The site on this response regulatory domain-containing protein from Chloroflexota posed a problem of mixed chemistry. A helix and a neighbouring loop presented aliphatic and aromatic side chains, bordered by acids, hydroxyl groups and an arginine. A binder had to cover the greasy surface while leaving those polar groups either partnered or in water.

Target sequence: MVYFDGDIDHISTDPVRILLIEDDGSTADIIQVAMRSLGFPYKLDVAYSAEEGLQLWRYQPYNLLLTDYNLRGMTGLAVIQQLQSEGMNGPIVFFTAYDGVDVRRAAKQLGVSAYITKPFFVDQFVKTVRGLLPTQADEYGA

Starting design, a 64-residue helical minibinder: PSFAEELIISLIEFLRDLNPEIAREYAREAKELIENTSDDKELAQKAHEVFKKYFRKWVRLENQ

Predicted complex (target, then binder):
Amino acid sequence: MVYFDGDIDHISTDPVRILLIEDDGSTADIIQVAMRSLGFPYKLDVAYSAEEGLQLWRYQPYNLLLTDYNLRGMTGLAVIQQLQSEGMNGPIVFFTAYDGVDVRRAAKQLGVSAYITKPFFVDQFVKTVRGLLPTQADEYGA
Amino acid sequence: PSFAEELIISLIEFLRDLNPEIAREYAREAKELIENTSDDKELAQKAHEVFKKYFRKWVRLENQ
């Protein structure tokens, strides 16, 4: 274990990076405000379309995907499948107003980490996200 | 409490952390929804739409 002058090397301070794909601006804003209570450093990028979400993910890595099902042009399930074919392997929160056996089965087959129906409890959404991220204590040697 | 009533309570609490006056305004309108909507799924959807209205009001106040 080697330190520079100063304590920079013992700190991994890169925030957890989260991508939200949500084309309803009010819902995206609600989630952005709610995420202030996450309890540790994070960066949340918002894509307002499936295409923008795909572009953002391809450009830089994320630790967590949050996606709505009903996106203009393609479903959130199709986005997940596409990203997984490109090597994504992290937690996924999938939220939908369209709750049905086929949607649940497809989400389960893709390995979605949490399936949330709309309307959702804002505090439970944040608790779910918090539980799916690596603990900051683990990253700092707890 | 029903699913919609639990949702309403949680939305009031969320708004209260942002702005207590807005939370009170939402709660008054939500009470009217509870009194006038018998179907729980319909109540949940209406309560969420009214919540979005008051959330947007809060956003506008924060941007003053």
């Amino acid at each position: 274990m080697v330190y520079f002058d100063g304590d920079i090397d013992h700190i991994s301070t890169d925030p957890v990076r989260i991508l939200l794909i949500e084309d309803d601006g009010s819902t995206a804003d609600i989630i952005q405000v709610a995420m202030r209570s996450l309890g540790f450093p994070y960066k949340l990028d918002v894509a307002y379309s499936a295409e923008e979400g795909l572009q953002l993910w391809r450009y830089q890595p994320y630790n967590l995907l949050l996606t709505d099902y009903n996106l203009r042009g393609m479903t959130g399930l199709a986005v997940i499948q596409q990203l997984q074919s490109e090597g994504m392997n992290g937690p996924i929160v999938f939220f939908t107003a369209y709750d049905g056996v086929d949607v649940r089965r497809a989400a389960k087959q893709l390995g979605v980490s949490a399936y949330i129906t709309k309307p959702f409890f804002v505090d439970q959404f944040v608790k779910t996200v918090r539980g799916l991220l690596p603990t900051q204590a683990d990253e700092y040697g707890a | 409490p029903s699913f919609a009533e639990e949702l309403i309570i949680s939305l009031i609490e969320f708004l209260r952390d942002l702005n207590p006056e807005i939370a009170r305004e939402y709660a008054r309108e939500a009470k009217e929804l509870i009194e006038n909507t018998s179907d729980d799924k319909e109540l949940a959807q209406k309560a969420h739409e009214v919540f979005k209205k008051y959330f947007r009001k809060w956003v506008r106040l924060e941007n003053q």

Every structure and binding outcome described here was computed, not measured. In the starting model, the binder's first helix laid Phe3, Glu6, Leu7 and Ser10 against the target's Phe121, with Leu7 also touching Pro119. Further along, binder Phe14 met target Ile30, Val33, Ala34 and Val122, and binder Leu18 met Val33. The third helix set His48 on the target's Pro119 and ran Phe51, Phe55 and Trp58 along the target helix bearing Asp29, Ile30 and Val33. Binder Lys52 formed a salt bridge with target Asp24, and binder Arg56 hydrogen-bonded to target Ser26. Each mutant was compared with the parent, meaning the best design up to that point, which was initially this one.

Following E5L, the complex showed impaired predicted binding. Position 5, on the binder's first helix, made no steady contact with the target as either glutamate or leucine, so the contacts did not explain the loss. Trading a charge for a greasy side chain away from the interface may have cost something without burying anything in return.

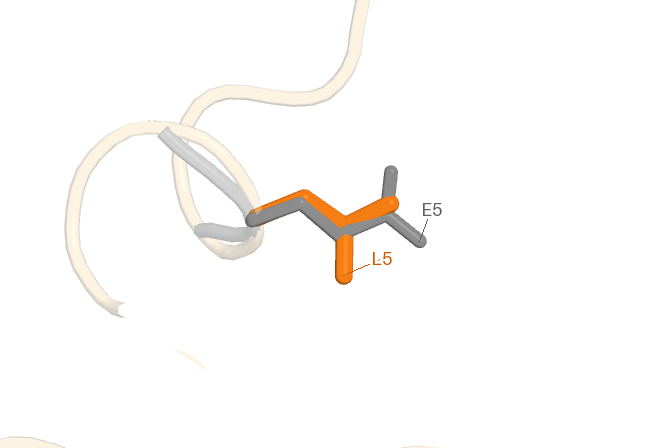
E5L is shown in the close-up colours of gray for the old side chain, orange for the new and blue for the target, though here no target residue is near enough to be drawn. Only one of the repeated predictions is pictured each time, with dashes for its possible hydrogen bonds; the description keeps to bonds found in a majority of the models.

Modelled binding after W58F was reduced. In the parent, Trp58 on the third helix rested on the target's Val33, whereas the mutant could not be placed on the target with confidence. Phenylalanine kept the aromatic character but had less reach, which may have mattered with the surrounding side chains as they then stood.

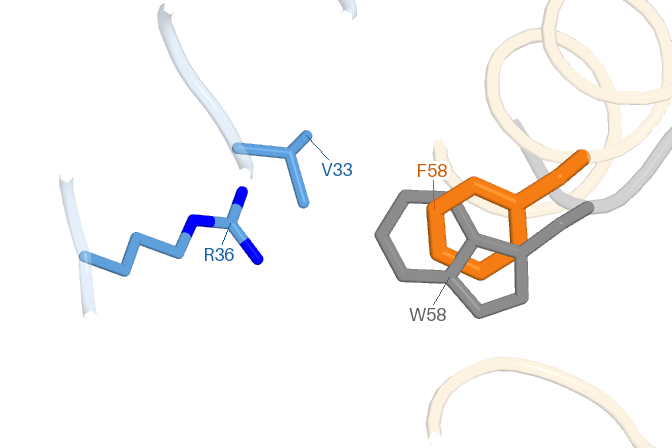
W58F is shown with target Val33 and Arg36.

Against the parent, F3Y with A44S was predicted to make a far poorer binder. Phe3 had lain against target Phe121, and Ala44, on the third helix, had only grazed target Pro119. The mutant yielded no reliable pose. Both substitutions added a hydroxyl near a nonpolar loop, where shedding water could be costly, but the blame could not be assigned to either one.

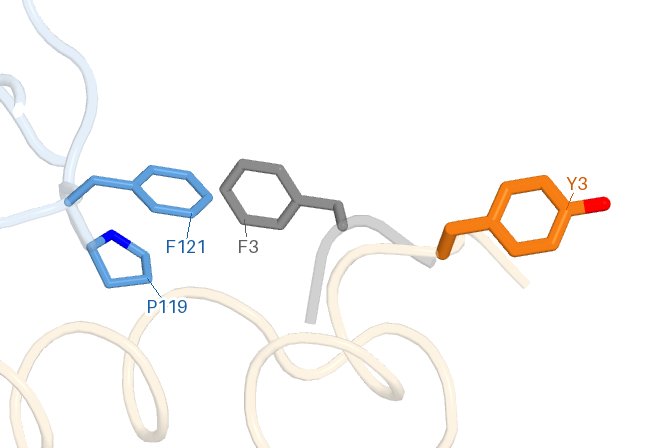
F3Y is shown with target Pro119 and Phe121, the mutant overlaid on the parent's pose.

With V50A, predicted binding went down. Val50 sat on the third helix without any consistent target contact, yet the mutant's placement became uncertain. No lost contact accounted for this, although the valine may have helped hold the binder's own helices together.

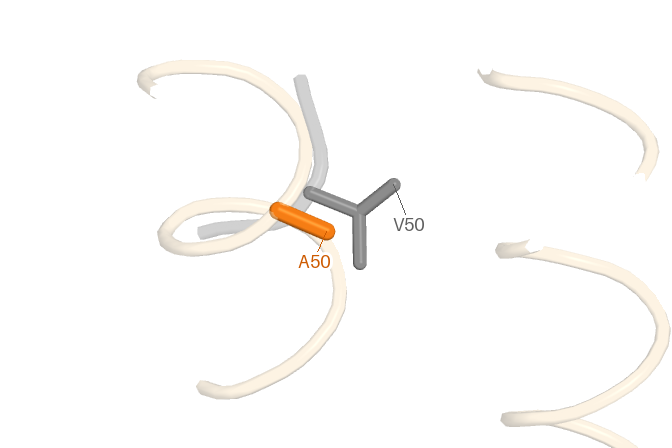
V50A is shown with no target residue close enough to be drawn.

Following L18A, the modelled complex showed severely impaired binding. Leu18, on the first helix, had leaned on the target's Val33, and with alanine no dependable arrangement of the chains emerged. A lone methyl group probably could not span the distance, leaving part of the hydrophobic patch uncovered.

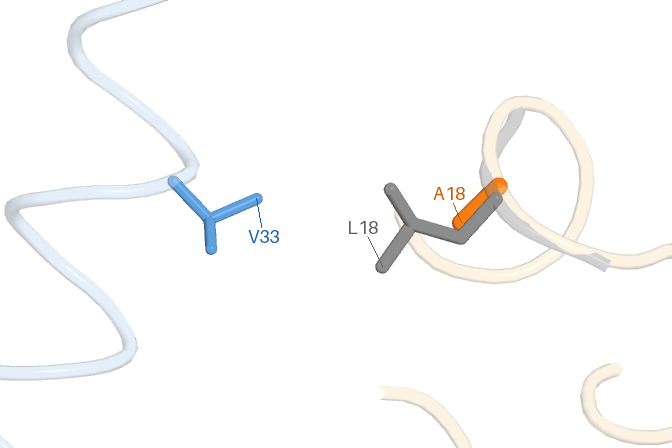
L18A is shown with target Val33.

Predicted binding after A44K was sharply reduced. Ala44 had just brushed target Pro119, and the lysine mutant had no well-defined pose. A long, charged side chain plausibly suited neither the space nor the chemistry beside the proline ring. Unlike the earlier paired change, this one showed that position 44 was sensitive in its own right.

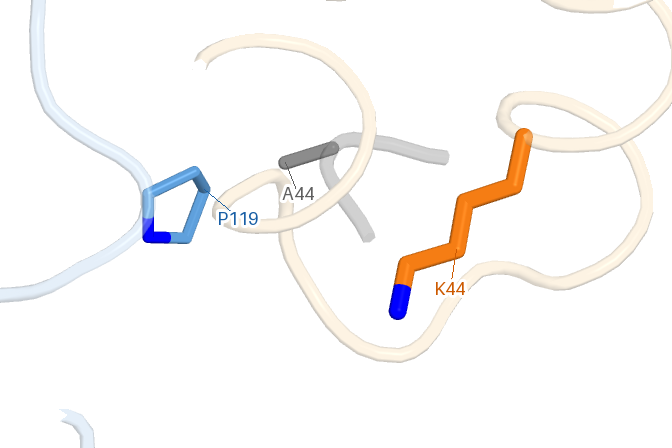
A44K is shown with target Pro119, the mutant overlaid on the parent's pose.

H48K was predicted to leave the design a much poorer binder than the parent. His48 had set its ring against target Pro119, and the model could not settle on a binding mode for the mutant. Proline packs well against flat aromatic faces, so a flexible chain ending in a positive charge was probably a poor replacement.

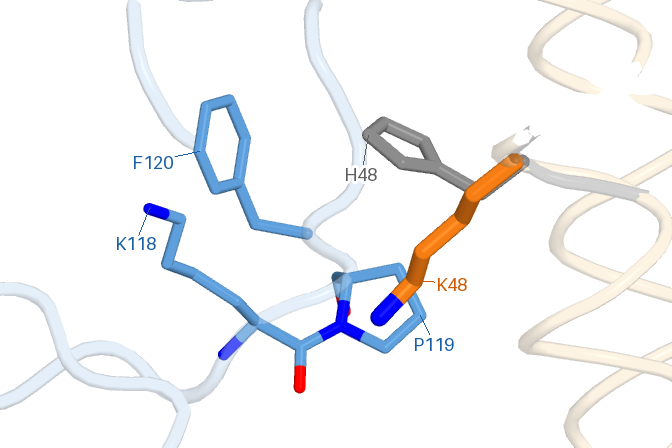
H48K is shown with target Lys118, Pro119 and Phe120, the mutant overlaid on the parent's pose.

With L7I, computed binding fell steeply. Leu7 had touched both Pro119 and Phe121 of the target, but the isoleucine mutant could not be docked convincingly. The two residues are isomers and similarly hydrophobic, which pointed to shape as the cause. Isoleucine branches next to the backbone and may not have filled the space between the two target rings as leucine did.

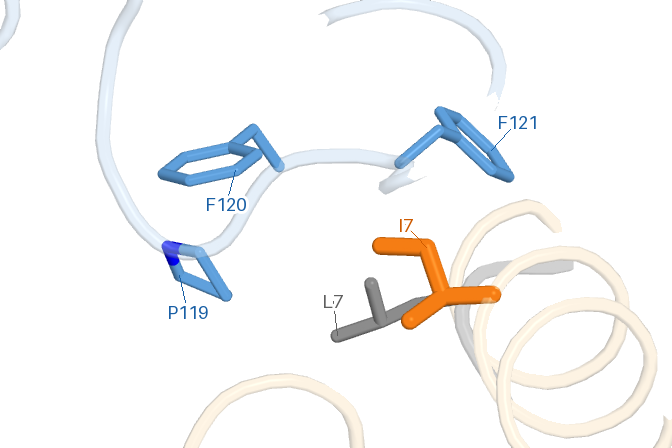
L7I is shown with target Pro119, Phe120 and Phe121.

Following F55V with W58F, the complex showed greatly improved predicted binding, and this mutant became the parent. Phe55 had covered target Asp29, Ile30 and Val33. Val55 kept the first two, and Phe58 held the Val33 contact that tryptophan had made. New contacts appeared elsewhere: binder Phe51 reached target Val122, binder Lys52 lay against target Ser26, and binder Glu62 formed a salt bridge with target Arg36.

Trimming the bulky residues may have let the third helix seat more closely along its length. Because W58F alone had been unfavourable, the gain evidently depended on F55V. Valine was never tried with Trp58, however, so it remained unclear whether Phe58 helped or was merely tolerated.

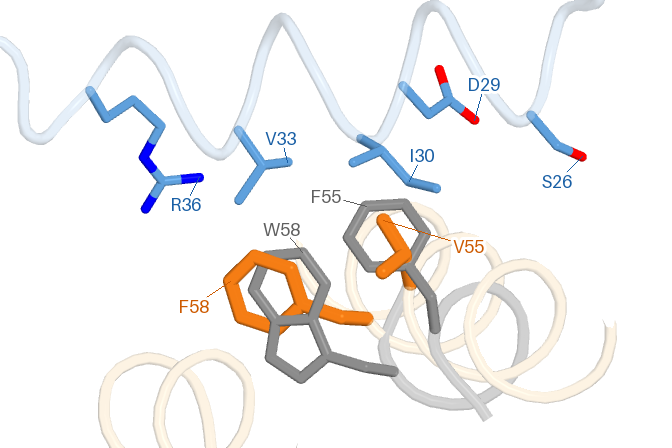
F55V and W58F are shown with target Ser26, Asp29, Ile30, Val33 and Arg36.

Modelled binding after L7A with K52R was heavily reduced. In the parent, Leu7 spanned target Pro119 and Phe121, while Lys52 paired with target Asp24, hydrogen-bonded to Thr27 and lay along Ser26 and Ile30. The mutant gave no trustworthy pose. Alanine removed most of a side chain already shown to be sensitive, and arginine kept the charge but changed its geometry. Either could have been responsible.

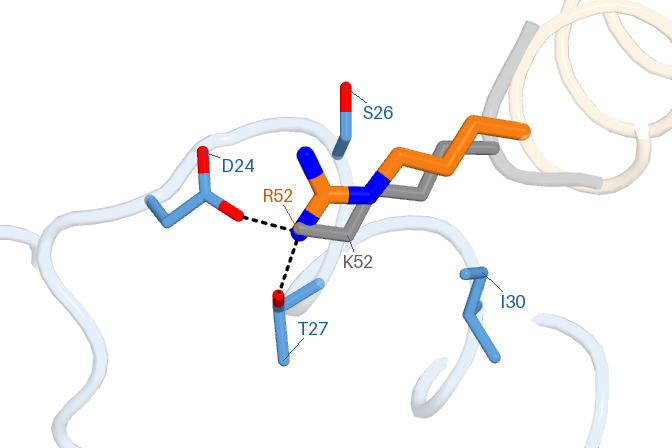
K52R is shown with target Asp24, Ser26, Thr27 and Ile30.

Against the parent, L11I was predicted to give a better binder, and it was carried forward. Leu11, on the first helix, had made only glancing contact with target Val122, and Ile11 made no steady contact at all. The interface therefore offered no direct explanation, though a change in the binder's internal packing was possible. The same exchange had been very costly at position 7, where leucine lay directly on the target.

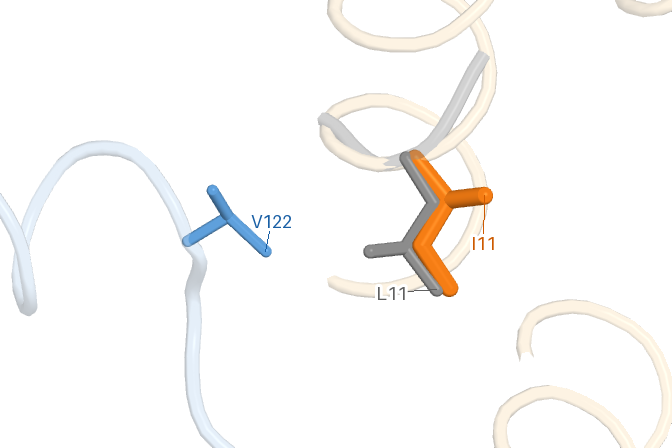
L11I is shown with target Val122.

With Q45Y and V55L together, predicted binding dropped a long way. Gln45, on the third helix, had skimmed target Pro119, and Tyr45 found no lasting contact. Leu55 touched target Ile30 and Val33 but gave up the Asp29 contact that valine had made. Binder Lys52 regained a hydrogen bond to target Thr27, which did not rescue the design. Leucine reached Val33 as Phe55 once had, consistent with larger residues crowding this spot, but the tyrosine could also have caused the loss.

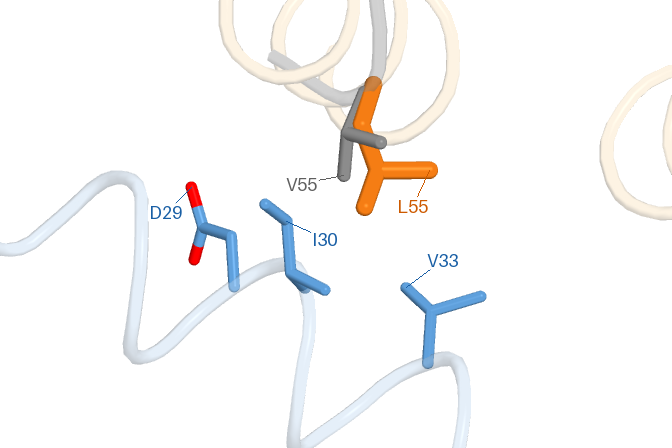
V55L is shown with target Asp29, Ile30 and Val33.

Following H48W, the modelled complex showed improved binding, and the substitution was kept in the parent. Histidine had touched only target Pro119, whereas tryptophan also reached Ile30 and Phe120, bridging the target's helix and loop. Binder Phe3 picked up a contact with Pro119 as well. Taken with the lysine result, this suggested that position 48 faced a hydrophobic surface with room for a broad aromatic ring.

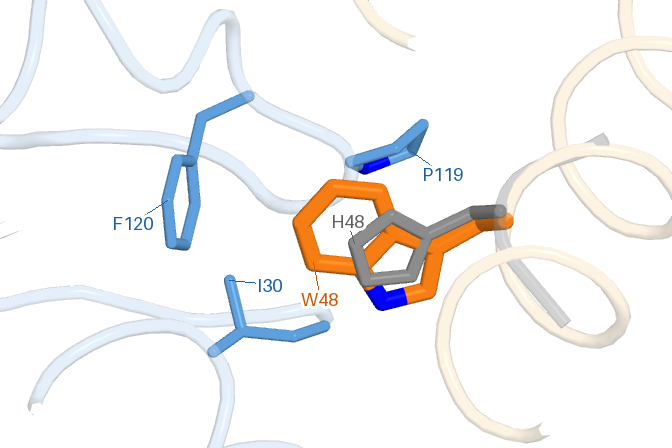
H48W is shown with target Ile30, Pro119 and Phe120.

Computed binding after E6D with K52F was reduced. Asp6 stayed against target Phe121, as glutamate had. Phe52 touched target Ser26 and Ile30 but could not make lysine's salt bridge to Asp24, and binder Val59 lost a contact it had been making with target Asp29. Depriving the target's acid of its partner seemed the likelier cause, although the two substitutions were not tested separately.

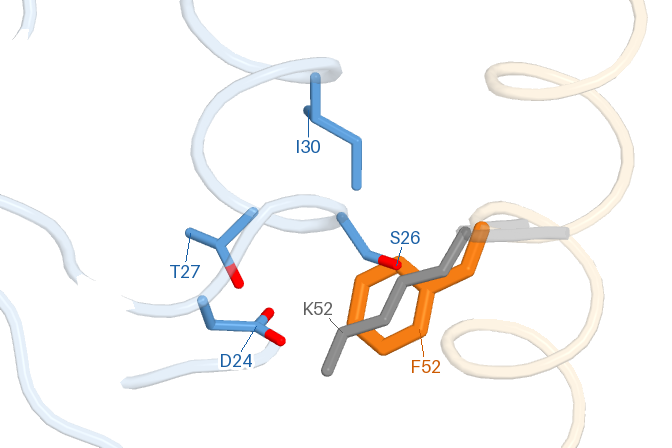
K52F is shown with target Asp24, Ser26, Thr27 and Ile30.

E6F was predicted to leave binding about unchanged, and the parent was retained. Phe6 lay against target Phe121 just as Glu6 had, and binder Arg56 recovered its hydrogen bond to target Ser26. Pairing two aromatic rings brought no evident benefit, perhaps because the binder's Phe3, Leu7 and Ser10 already covered much of Phe121.

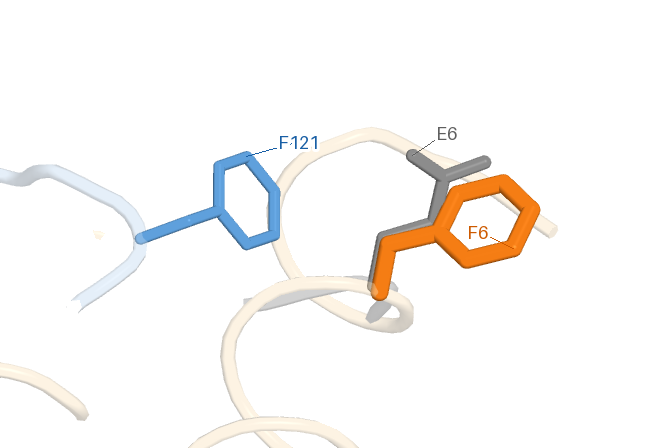
E6F is shown with target Phe121.

With E6R, predicted binding essentially stayed put, so Glu6 remained. Arginine also rested on target Phe121. Since acidic, aromatic and basic residues all fared alike here, the contact probably came from the carbons nearest the backbone, with the tip left in solvent.

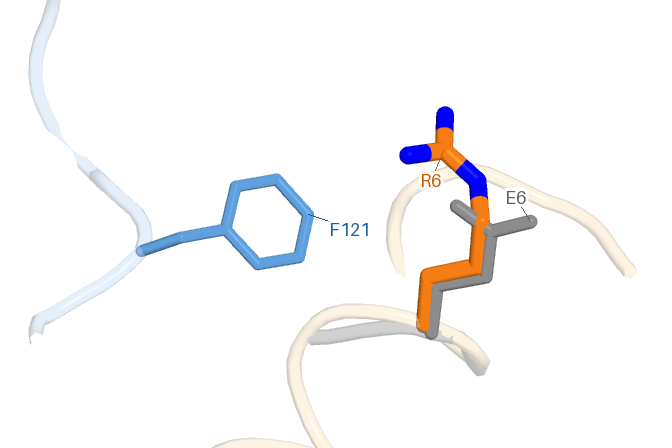
E6R is shown with target Phe121.

The best design overall carried L11I, H48W, F55V and W58F. It had a confidently modelled interface and was predicted to bind far better than the starting design.

Final design: PSFAEELIISIIEFLRDLNPEIAREYAREAKELIENTSDDKELAQKAWEVFKKYVRKFVRLENQ

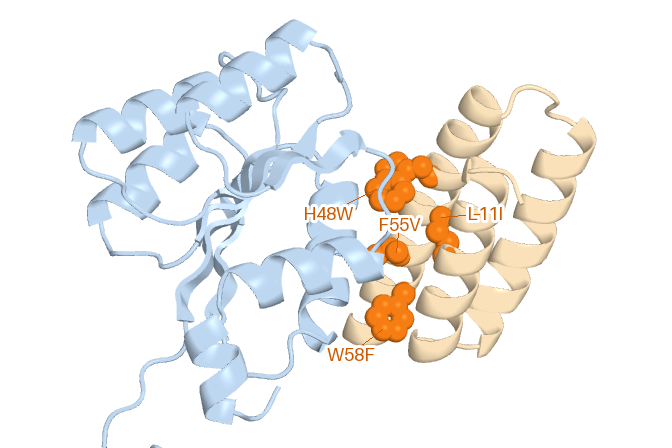
The final complex is shown with the target in pale blue, the binder in pale orange and the side chains that differ from the start as orange spheres.

Over the target's Pro119–Phe121 loop, the predictions favoured closely fitted nonpolar side chains on the binder: leucine at 7 and a large aromatic at 48, with Phe3 and the small Ala44 left in place. Along the target's Ile30–Val33 surface, they favoured a full-length leucine at 18 and a compact valine at 55 combined with Phe58. Binder Phe14 and Phe51 completed this hydrophobic cover but were never varied. At the polar margins, the best model paired binder Lys52 with target Asp24 and binder Glu62 with target Arg36, though neither salt bridge was tested in isolation. Away from steady target contact, the predictions preferred Glu5, Ile11 and Val50, while position 6 tolerated very different side chains.

The changes to avoid, on these predictions, were lysine at 44 or 48, isoleucine at 7, alanine at 18, and shrinking Trp58 while Phe55 remained. The evidence against hydroxyls at 3 and 44, against replacing Lys52, and against Tyr45 or Leu55 was weaker, because it came only from paired substitutions.